# Designing a minibinder for an AraC family transcriptional regulator

The target is an AraC family transcriptional regulator from Synechococcaceae, or possibly one domain of it.

Target sequence: MAYTAQPLDRYEGHRIILKAIHYFSEHYAEALTIPKLSRDLRISLIHLEAAFDLLKGKTAHQALIDYRLSRLCDQMSHDPSAHIGQLLARCGLQDEGHSLFSAFHHANEAFISCFGIDLVEFHQQCCLAELARLQRPQGPFSDDSAPLHGTPSHQTRLMTRFHRPV

Starting binder sequence: MRRPAIVLPVVFKRGRYLIKTIMFSDDSVYVDVEVARSKEELKAALRRVLRRLRRELRRNPDRARELRINIRFIERVLEVLDR

Predicted structure:
């Protein structure tokens, strides 16, 4: 009989990812660093990065950025009239000491890399859906208020598939 | 480097429509806000923005991609308002 004791098997890797995603759900908007994540979870940086590489094919930092971008999509969809700088800051995408221009530029590059669509174009789609909702003569029922059911569903699925909550 | 103008959403709150335009440059952010009290005022304001964007497209063909994104957005907003 042979037991394989791996430093990071898939069960331990999966547990690490679930802990990290839960941590992101509570702290993504803060000035979070991967070393702080490692310390707070009491998981070594080596194991943390191995889990993300094995199960997500990305670094822990890239996973945090992608999580923040998914939150940006959700907030933009629910409040398309909010100032873009406020949306970026709420999602932890406005670095201290960086201009709004720099933060927007970096967020847009990451957004294109993550979702394949320009952030401005996504924002415009959210605005059009909100405007179409406002054009209805009487208040729509809340169960019919989904603004994206008449828009390209593949873009919506791309934006939400990464967002899946823990 | 230069960034296109971002035409922010039309928001209806308490009988008013707000149109925000955010323009980026390397060293500044400009915000232009218009208020419309009716759908007709909103359409008029959007048509003024559209004429300005089309003029900029003719004057700056090297920015055509950026300007066309915003032009098509305003055209789509006007189509929705006409329904």
């Amino acid at each position: 009989m042979a037991y394989t004791a791996q430093p990071l098997d898939r069960y331990e890797g999966h547990r690490i990812i679930l802990k990290a995603i839960h941590y992101f759900s509570e702290h993504y908007a803060e000035a979070l660093t991967i070393p702080k994540l490692s310390r707070d979870l009491r998981i070594s940086l080596i194991h943390l990065e191995a889990a993300f590489d094995l199960l997500k094919g990305k670094t822990a930092h890239q996973a945090l950025i992608d999580y923040r971008l998914s939150r940006l999509c959700d907030q933009m969809s629910h409040d398309p009239s909010a100032h873009i700088g406020q949306l970026l800051a709420r999602c932890g995408l406005q670095d201290e000491g960086h201009s709004l221009f720099s933060a927007f530029h970096h967020a847009n590059e990451a957004f294109i890399s993550c979702f394949g669509i320009d952030l401005v174009e996504f924002h415009q789609q959210c605005c059009l859906a909100e405007l179409a909702r406002l054009q209805r003569p009487q208040g729509p029922f809340s169960d019919d208020s989904a603004p994206l059911h008449g828009t390209p569903s593949h873009q919506t699925r791309l934006m939400t598939r990464f967002h899946r909550p823990v | 480097m230069r960034r296109p103008a971002i035409v922010l959403p039309v928001v209806f709150k308490r009988g008013r429509y707000l149109i925000k335009t955010i323009m980026f440059s390397d060293d500044s952010v400009y915000v232009d806000v218009e208020v419309a009290r009716s759908k007709e005022e909103l359409k008029a304001a959007l048509r003024r923005v559209l004429r300005r964007l089309r003029r900029e497209l003719r004057r700056n063909p090297d920015r055509a991609r950026e300007l066309r994104i915003n032009i098509r957005f305003i055209e789509r907003v006007l189509e929705v308002l006409d329904r």

Every structure and binding outcome here is a computer prediction, and none has been measured.

## Design 1: Phe73 to Trp, Arg76 to Glu, Val80 to Ile, Leu81 to Ile

Problem: How do these mutations in the binder's second helix compare with their parent, the starting design?

Solution: Predicted binding is reduced, and the parent stays. The original side chains lie along the target's Gln124, Cys127, Leu128 and Leu131. The mutant cannot be placed reliably, so its contacts are unknown and no single mutation can be blamed.

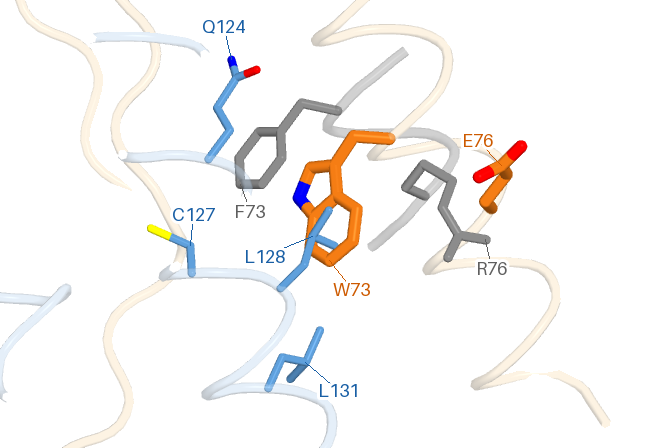
Phe73 to Trp and Arg76 to Glu, overlaid on the parent's pose near Gln124, Cys127, Leu128 and Leu131, with old side chains gray, new ones orange and target residues blue. Throughout, dashed lines are the polar contacts of just the one model drawn; the description keeps to bonds found in a majority of the models.

## Design 2: Asp26 to Ser, Asn70 to His, Phe73 to Leu

Problem: What follows from changing a loop residue and two helix residues?

Solution: The design ranks far worse and is dropped. In the parent, Asp26 grazes the target's Phe101, while Asn70 hydrogen-bonds to its Gln124 and Phe73 covers that same residue. Disturbing both helix contacts may be costly, but no dependable structure emerges to confirm this.

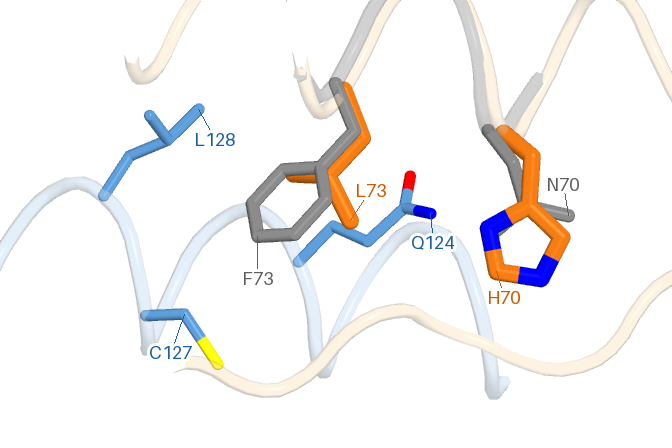
Phe73 to Leu and Asn70 to His, overlaid on the parent's pose beside the target's Gln124, Cys127 and Leu128.

## Design 3: Ile69 to Arg, Val80 to Ile

Problem: How do larger side chains fare at these two helix positions?

Solution: Predicted binding is improved, making this the new parent. Ile69 only brushed the target, whereas arginine forms a salt bridge with its Asp118 and lies against Val120 and Glu121. A long, positive side chain plausibly suits this acidic patch.

Ile80 gives up valine's backbone hydrogen bond to the target's Gln135 but rests against Leu131, Ala132 and Gln135. The binder also moves, bringing its Phe24 onto the target's Phe104. Either mutation could contribute.

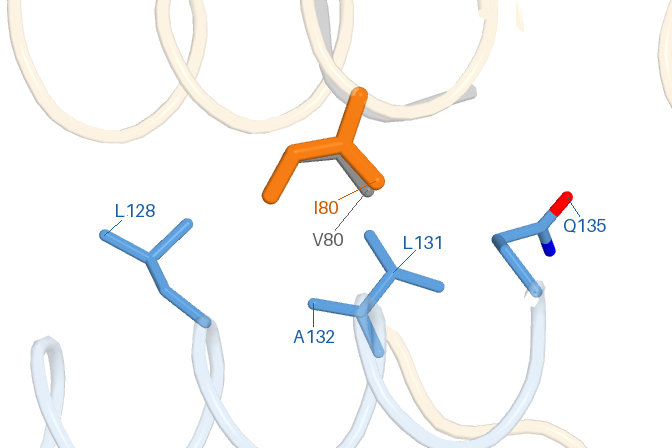
Val80 to Ile beside the target's Leu128, Leu131, Ala132 and Gln135.

## Design 4: Phe24 to Tyr, Asn70 to Asp, Val77 to Phe

Problem: What do an added hydroxyl, a negative charge and a new ring do together?

Solution: This design ranks better and becomes the parent. Phe77, in the second helix, reaches the target's Leu128 as well as Leu131, and Asp70 keeps the hydrogen bond to Gln124. As the binder resettles, Tyr24 in the second strand retains the target's Phe104 but loses Leu100 and Phe101, and the binder's Arg3 also leaves Phe101. Wider coverage of the leucines may outweigh these losses, though it is not tested alone.

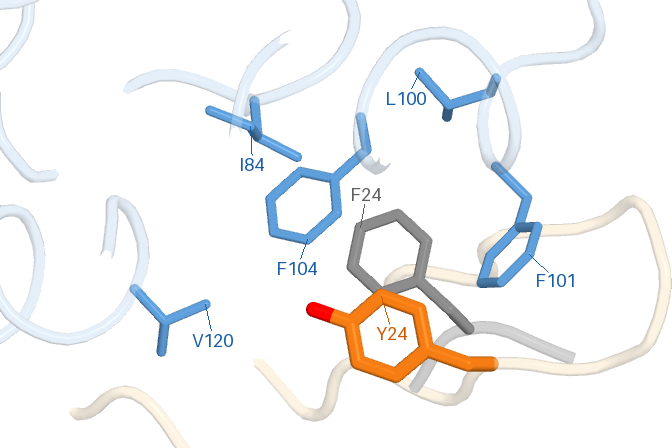
Phe24 to Tyr near the target's Leu100, Phe101 and Phe104.

## Design 5: Leu8 to Phe, Tyr17 to Pro, Lys20 to Phe, Leu81 to Met

Problem: How does the binder respond to three strand mutations and one at the helix end?

Solution: Predicted binding is much weaker, so the parent remains. Leu8 skimmed the target's His123 and Leu81 met Leu131, while Tyr17 and Lys20 had no lasting contact. The mutant's position is uncertain. Proline lacks a backbone hydrogen-bond donor and might disrupt the strand, but the other mutations are also suspects.

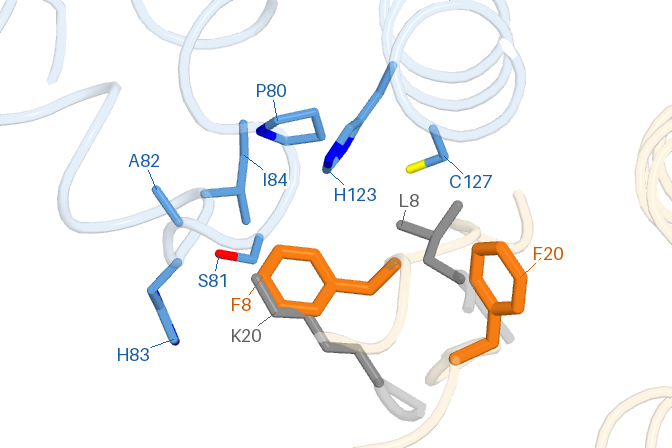
Leu8 to Phe and Lys20 to Phe, overlaid on the parent's pose near the target's Ser81, His83, His123 and Cys127.

## Design 6: Val29 to Phe, Lys39 to Val, Phe73 to Tyr, Leu81 to Phe

Problem: What happens when three positions take new aromatic side chains and a lysine becomes valine?

Solution: The design ranks far worse and is set aside. In a shifted arrangement, the third strand's Phe29 loses valine's contacts with the target's Leu100 and Phe101, and the first helix's Val39 cannot make lysine's hydrogen bond to Gln135. Tyr73 keeps the same partners, and Phe81 adds Gln135 to Leu131. The lost contacts may contribute to the decline.

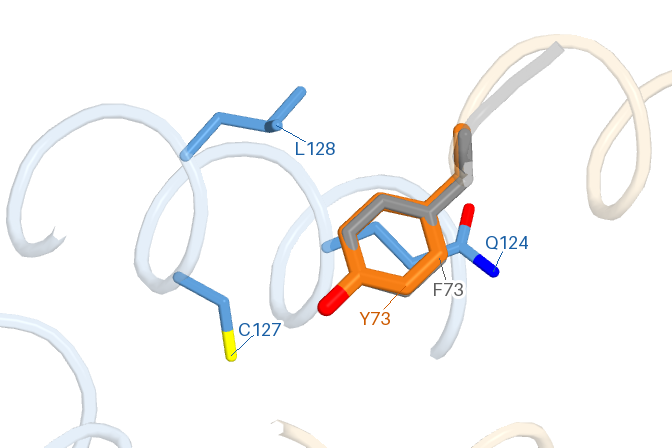
Phe73 to Tyr against the target's Gln124, Cys127 and Leu128.

## Design 7: Pro9 to Ser

Problem: Does replacing a proline in the binder's first strand matter?

Solution: Predicted binding is stronger, and Ser9 is carried forward. Proline grazed the target's Cys127, and serine merely grazes His123 and Cys127. The gains appear elsewhere as the binder shifts: its Arg2, Ala5 and Val7 meet the target's Phe101, Phe104 and Ile84, respectively. Releasing proline's backbone constraint probably lets the strand settle more closely.

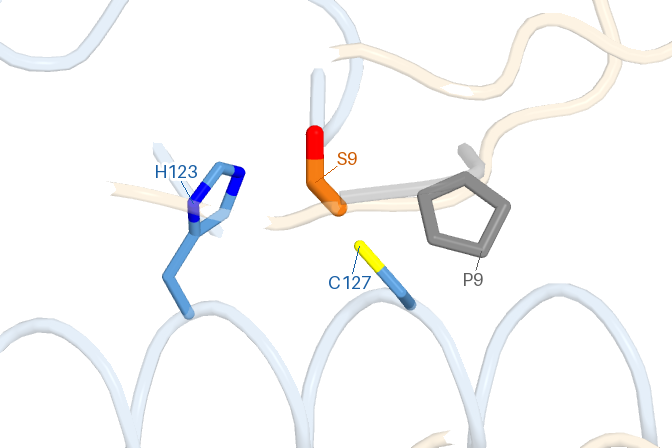
Pro9 to Ser beside the target's His123 and Cys127.

## Design 8: Arg2 to Pro

Problem: What does proline do in the binder's opening loop?

Solution: Predicted binding is essentially unchanged, and Arg2 stays. Both residues rest against the target's Phe101, suggesting that this contact does not need a positive charge.

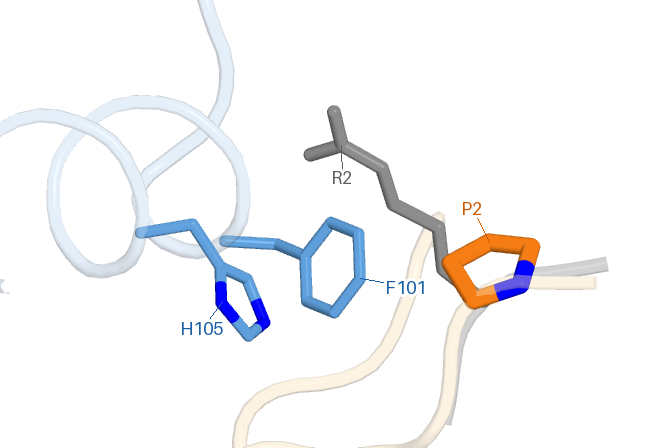
Arg2 to Pro near the target's Phe101 and His105.

## Design 9: Asp26 to Glu

Problem: What comes of lengthening this acidic loop residue?

Solution: The design ranks about level with the parent, which is kept. Glutamate touches the target's Phe101 just as aspartate does, so the extra carbon seems to add little here.

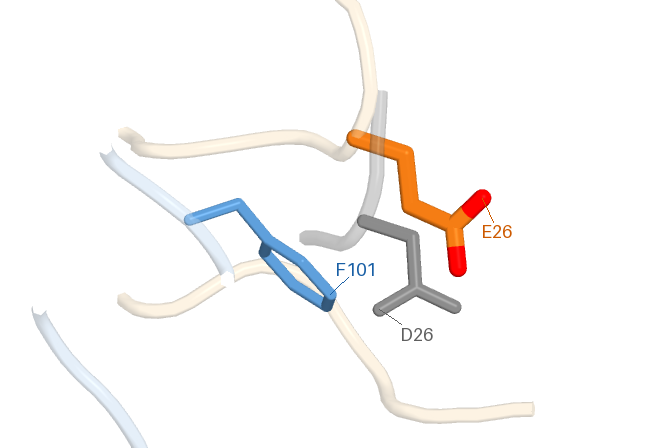
Asp26 to Glu beside the target's Phe101.

## Design 10: Val29 to Glu

Problem: How does a charged residue fare in the third strand?

Solution: Predicted binding is reduced, and Val29 stays. Glutamate keeps valine's contact with the target's Leu100 and adds a hydrogen bond to His83. The binder's Ala5 gains the target's Phe101, while Asp26 trades that contact for a backbone hydrogen bond with Ser99. Holding a charge against leucine may cost more than the new bonds repay.

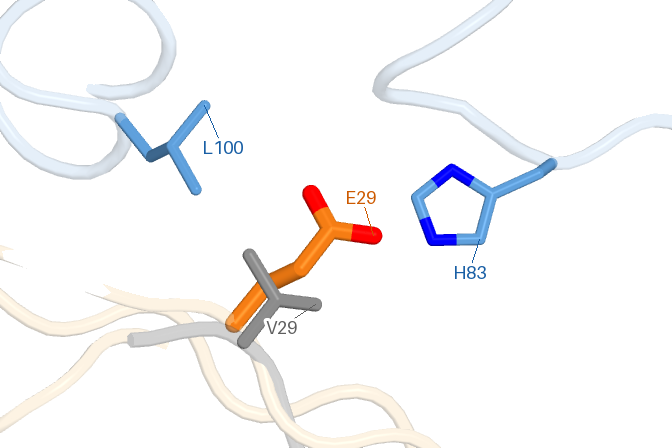
Val29 to Glu near the target's His83 and Leu100.

## Design 11: Arg2 to Gln, Arg69 to Ala

Problem: What is the effect of replacing these two arginines?

Solution: Predicted binding is far weaker, and the parent is retained. Arg2 touched the target's Phe101 and Arg69 paired with its Asp118, but the mutant has no reliable placement. Since position 2 tolerates proline, losing the salt bridge and arginine's long reach at 69 is the likelier cause.

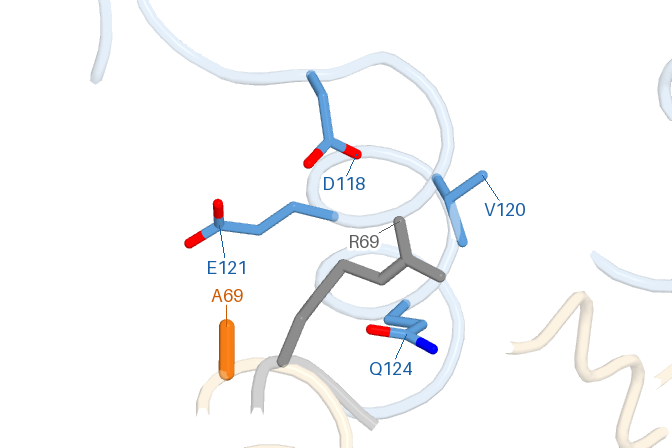
Arg69 to Ala, overlaid on the parent's pose near the target's Asp118, Val120 and Glu121.

## Design 12: Leu18 to Val, Ile22 to Leu, Tyr24 to Phe, Asp26 to Glu

Problem: How do conservative swaps in the second strand and the following loop add up?

Solution: The design ranks better, and all four mutations pass into the new parent. In the current parent, Tyr24 touches the target's Leu100, Phe101 and Phe104 and hydrogen-bonds to the backbone of Gly85. Phe24 keeps only the hydrophobic contacts. Glu26 adds a hydrogen bond to the target's Ser99, Leu22 brushes His83 and Ile84, and position 18 still has no steady partner.

The binder's Val7 loses the target's Ile84, and Lys20 loses a hydrogen bond to the backbone of Ser81. Glu26 was neutral alone, so the gain seems to need one or more of the other mutations.

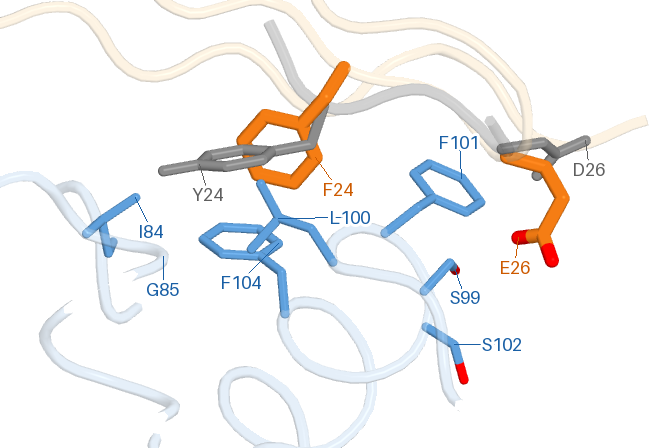
Tyr24 to Phe and Asp26 to Glu near the target's Gly85, Ser99, Leu100, Phe101 and Phe104.

## Design 13: Val7 to Asp

Problem: What does an acidic side chain do in the first strand?

Solution: Predicted binding is greatly reduced, so Val7 stays. Valine sits against the target's Phe104 and Val120. With aspartate, the binder docks differently, and this residue hydrogen-bonds with His83 and the backbone of Ile84. The original hydrophobic site probably cannot accommodate a charge.

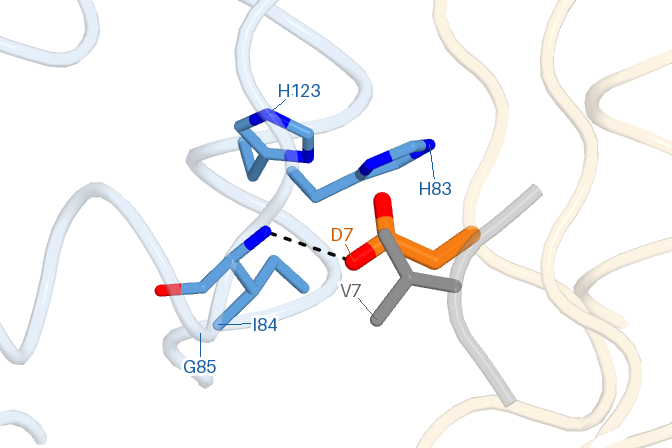
Val7 to Asp near the target's His83 and Ile84, with the parent overlaid on the new pose.

## Design 14: Arg69 to Lys, Leu81 to Phe

Problem: How do a different positive residue and a larger hydrophobic one perform in the second helix?

Solution: The design ranks far worse and is not kept. The parent's residues meet the target's Asp118 and Leu131, respectively, but the mutant's contacts cannot be established. Lysine may not reproduce arginine's broad, forked hydrogen bonding. However, Phe81 also appears in the poorly ranked design 6, so either could be responsible.

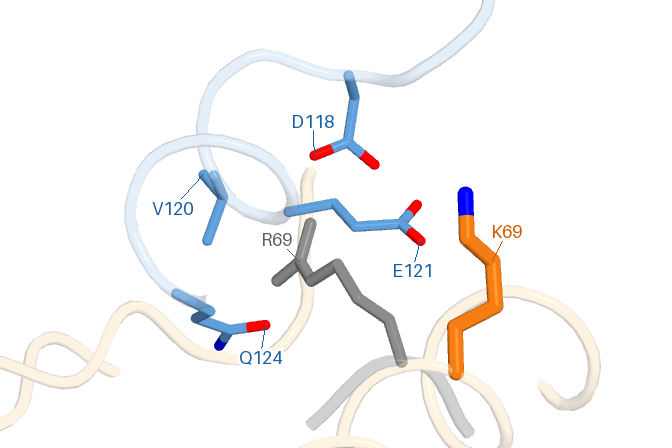
Arg69 to Lys, overlaid on the parent's pose near the target's Asp118, Val120 and Glu121.

## Design 15: Val29 to Glu

Problem: What does this mutation do in the present parent?

Solution: Predicted binding is about the same, and the parent stands. Val29 now has no lasting target contact, and glutamate hydrogen-bonds to the target's His83 without pressing on Leu100. This may explain why the penalty of design 10 disappears.

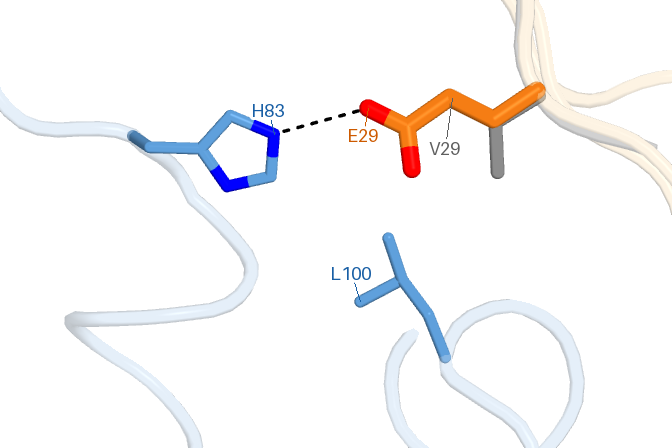
Val29 to Glu with the target's His83 and Leu100.

## Design 16: Asp70 to Asn, Phe73 to Val

Problem: What happens when position 70 reverts and position 73 shrinks?

Solution: Predicted binding is much weaker, and the parent is unchanged. No trustworthy arrangement is found. Asn70 bonded to the target's Gln124 in earlier parents, so suspicion falls on Val73, which is probably too small to span Gln124, Cys127 and Leu128 as phenylalanine does.

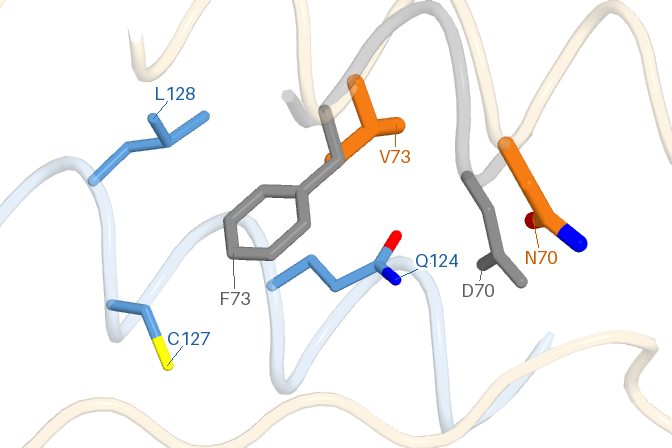
Phe73 to Val and Asp70 to Asn, overlaid on the parent's pose beside the target's Gln124, Cys127 and Leu128.

## Design 17: Ala5 to Pro, Leu8 to Phe, Lys39 to Leu

Problem: How do two mutations in the first strand combine with one in the first helix?

Solution: The design ranks far worse and is discarded. As the binder moves, Phe8 loses Leu8's backbone hydrogen bond to the target's Gln124 and only skims the surface. Leu39 loses lysine's faint contact with Gln135. Pro5 adds the target's Phe101 to Phe104, and Val29 regains Leu100, but these gains apparently do not offset a displaced strand.

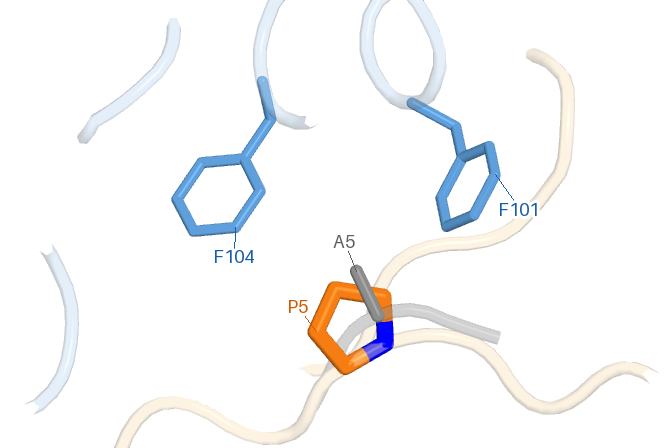
Ala5 to Pro beside the target's Phe101 and Phe104.

## What the predictions favor

Design 12 is the best overall. It ranks far better than the start, and its interface is predicted with confidence.

Final binder sequence: MRRPAIVLSVVFKRGRYVIKTLMFSEDSVYVDVEVARSKEELKAALRRVLRRLRRELRRNPDRARELRRDIRFIERFLEILDR

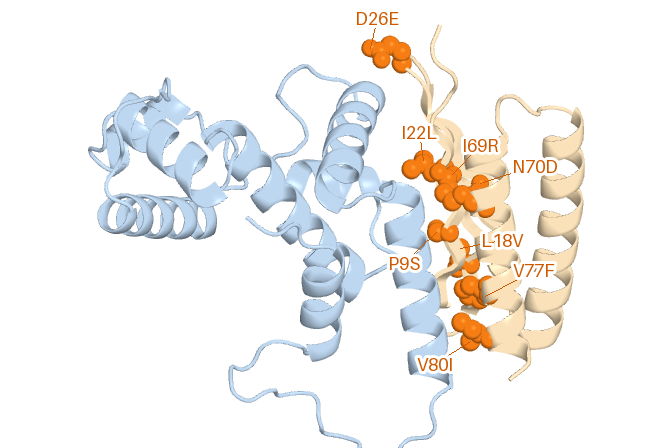
The final complex, with the target pale blue, the binder pale orange and side chains that differ from the start as orange spheres.

Along the target helix running from Val120 to Gln135, the predictions favor a hydrogen-bonding residue at binder position 70 for Gln124, with Phe73, Phe77, Ile80 and Leu81 covering Cys127, Leu128 and Leu131. Arginine at 69 suits the neighboring acidic patch around the target's Asp118.

The target's Leu100, Phe101 and Phe104 favor nonpolar partners, supplied by the binder's Ala5, Val7 and Phe24, with Glu26 reaching Ser99 at the edge. Serine is preferred to proline at binder position 9, in a strand whose Leu8 backbone bonds to the target's Gln124.

The predictions argue against a charge at binder position 7, or at 29 when it presses on the target's Leu100, even if new hydrogen bonds form. Every design replacing Leu8, Arg69, Phe73 or Leu81 ranks worse, though always alongside other mutations, so these are best kept until tested singly.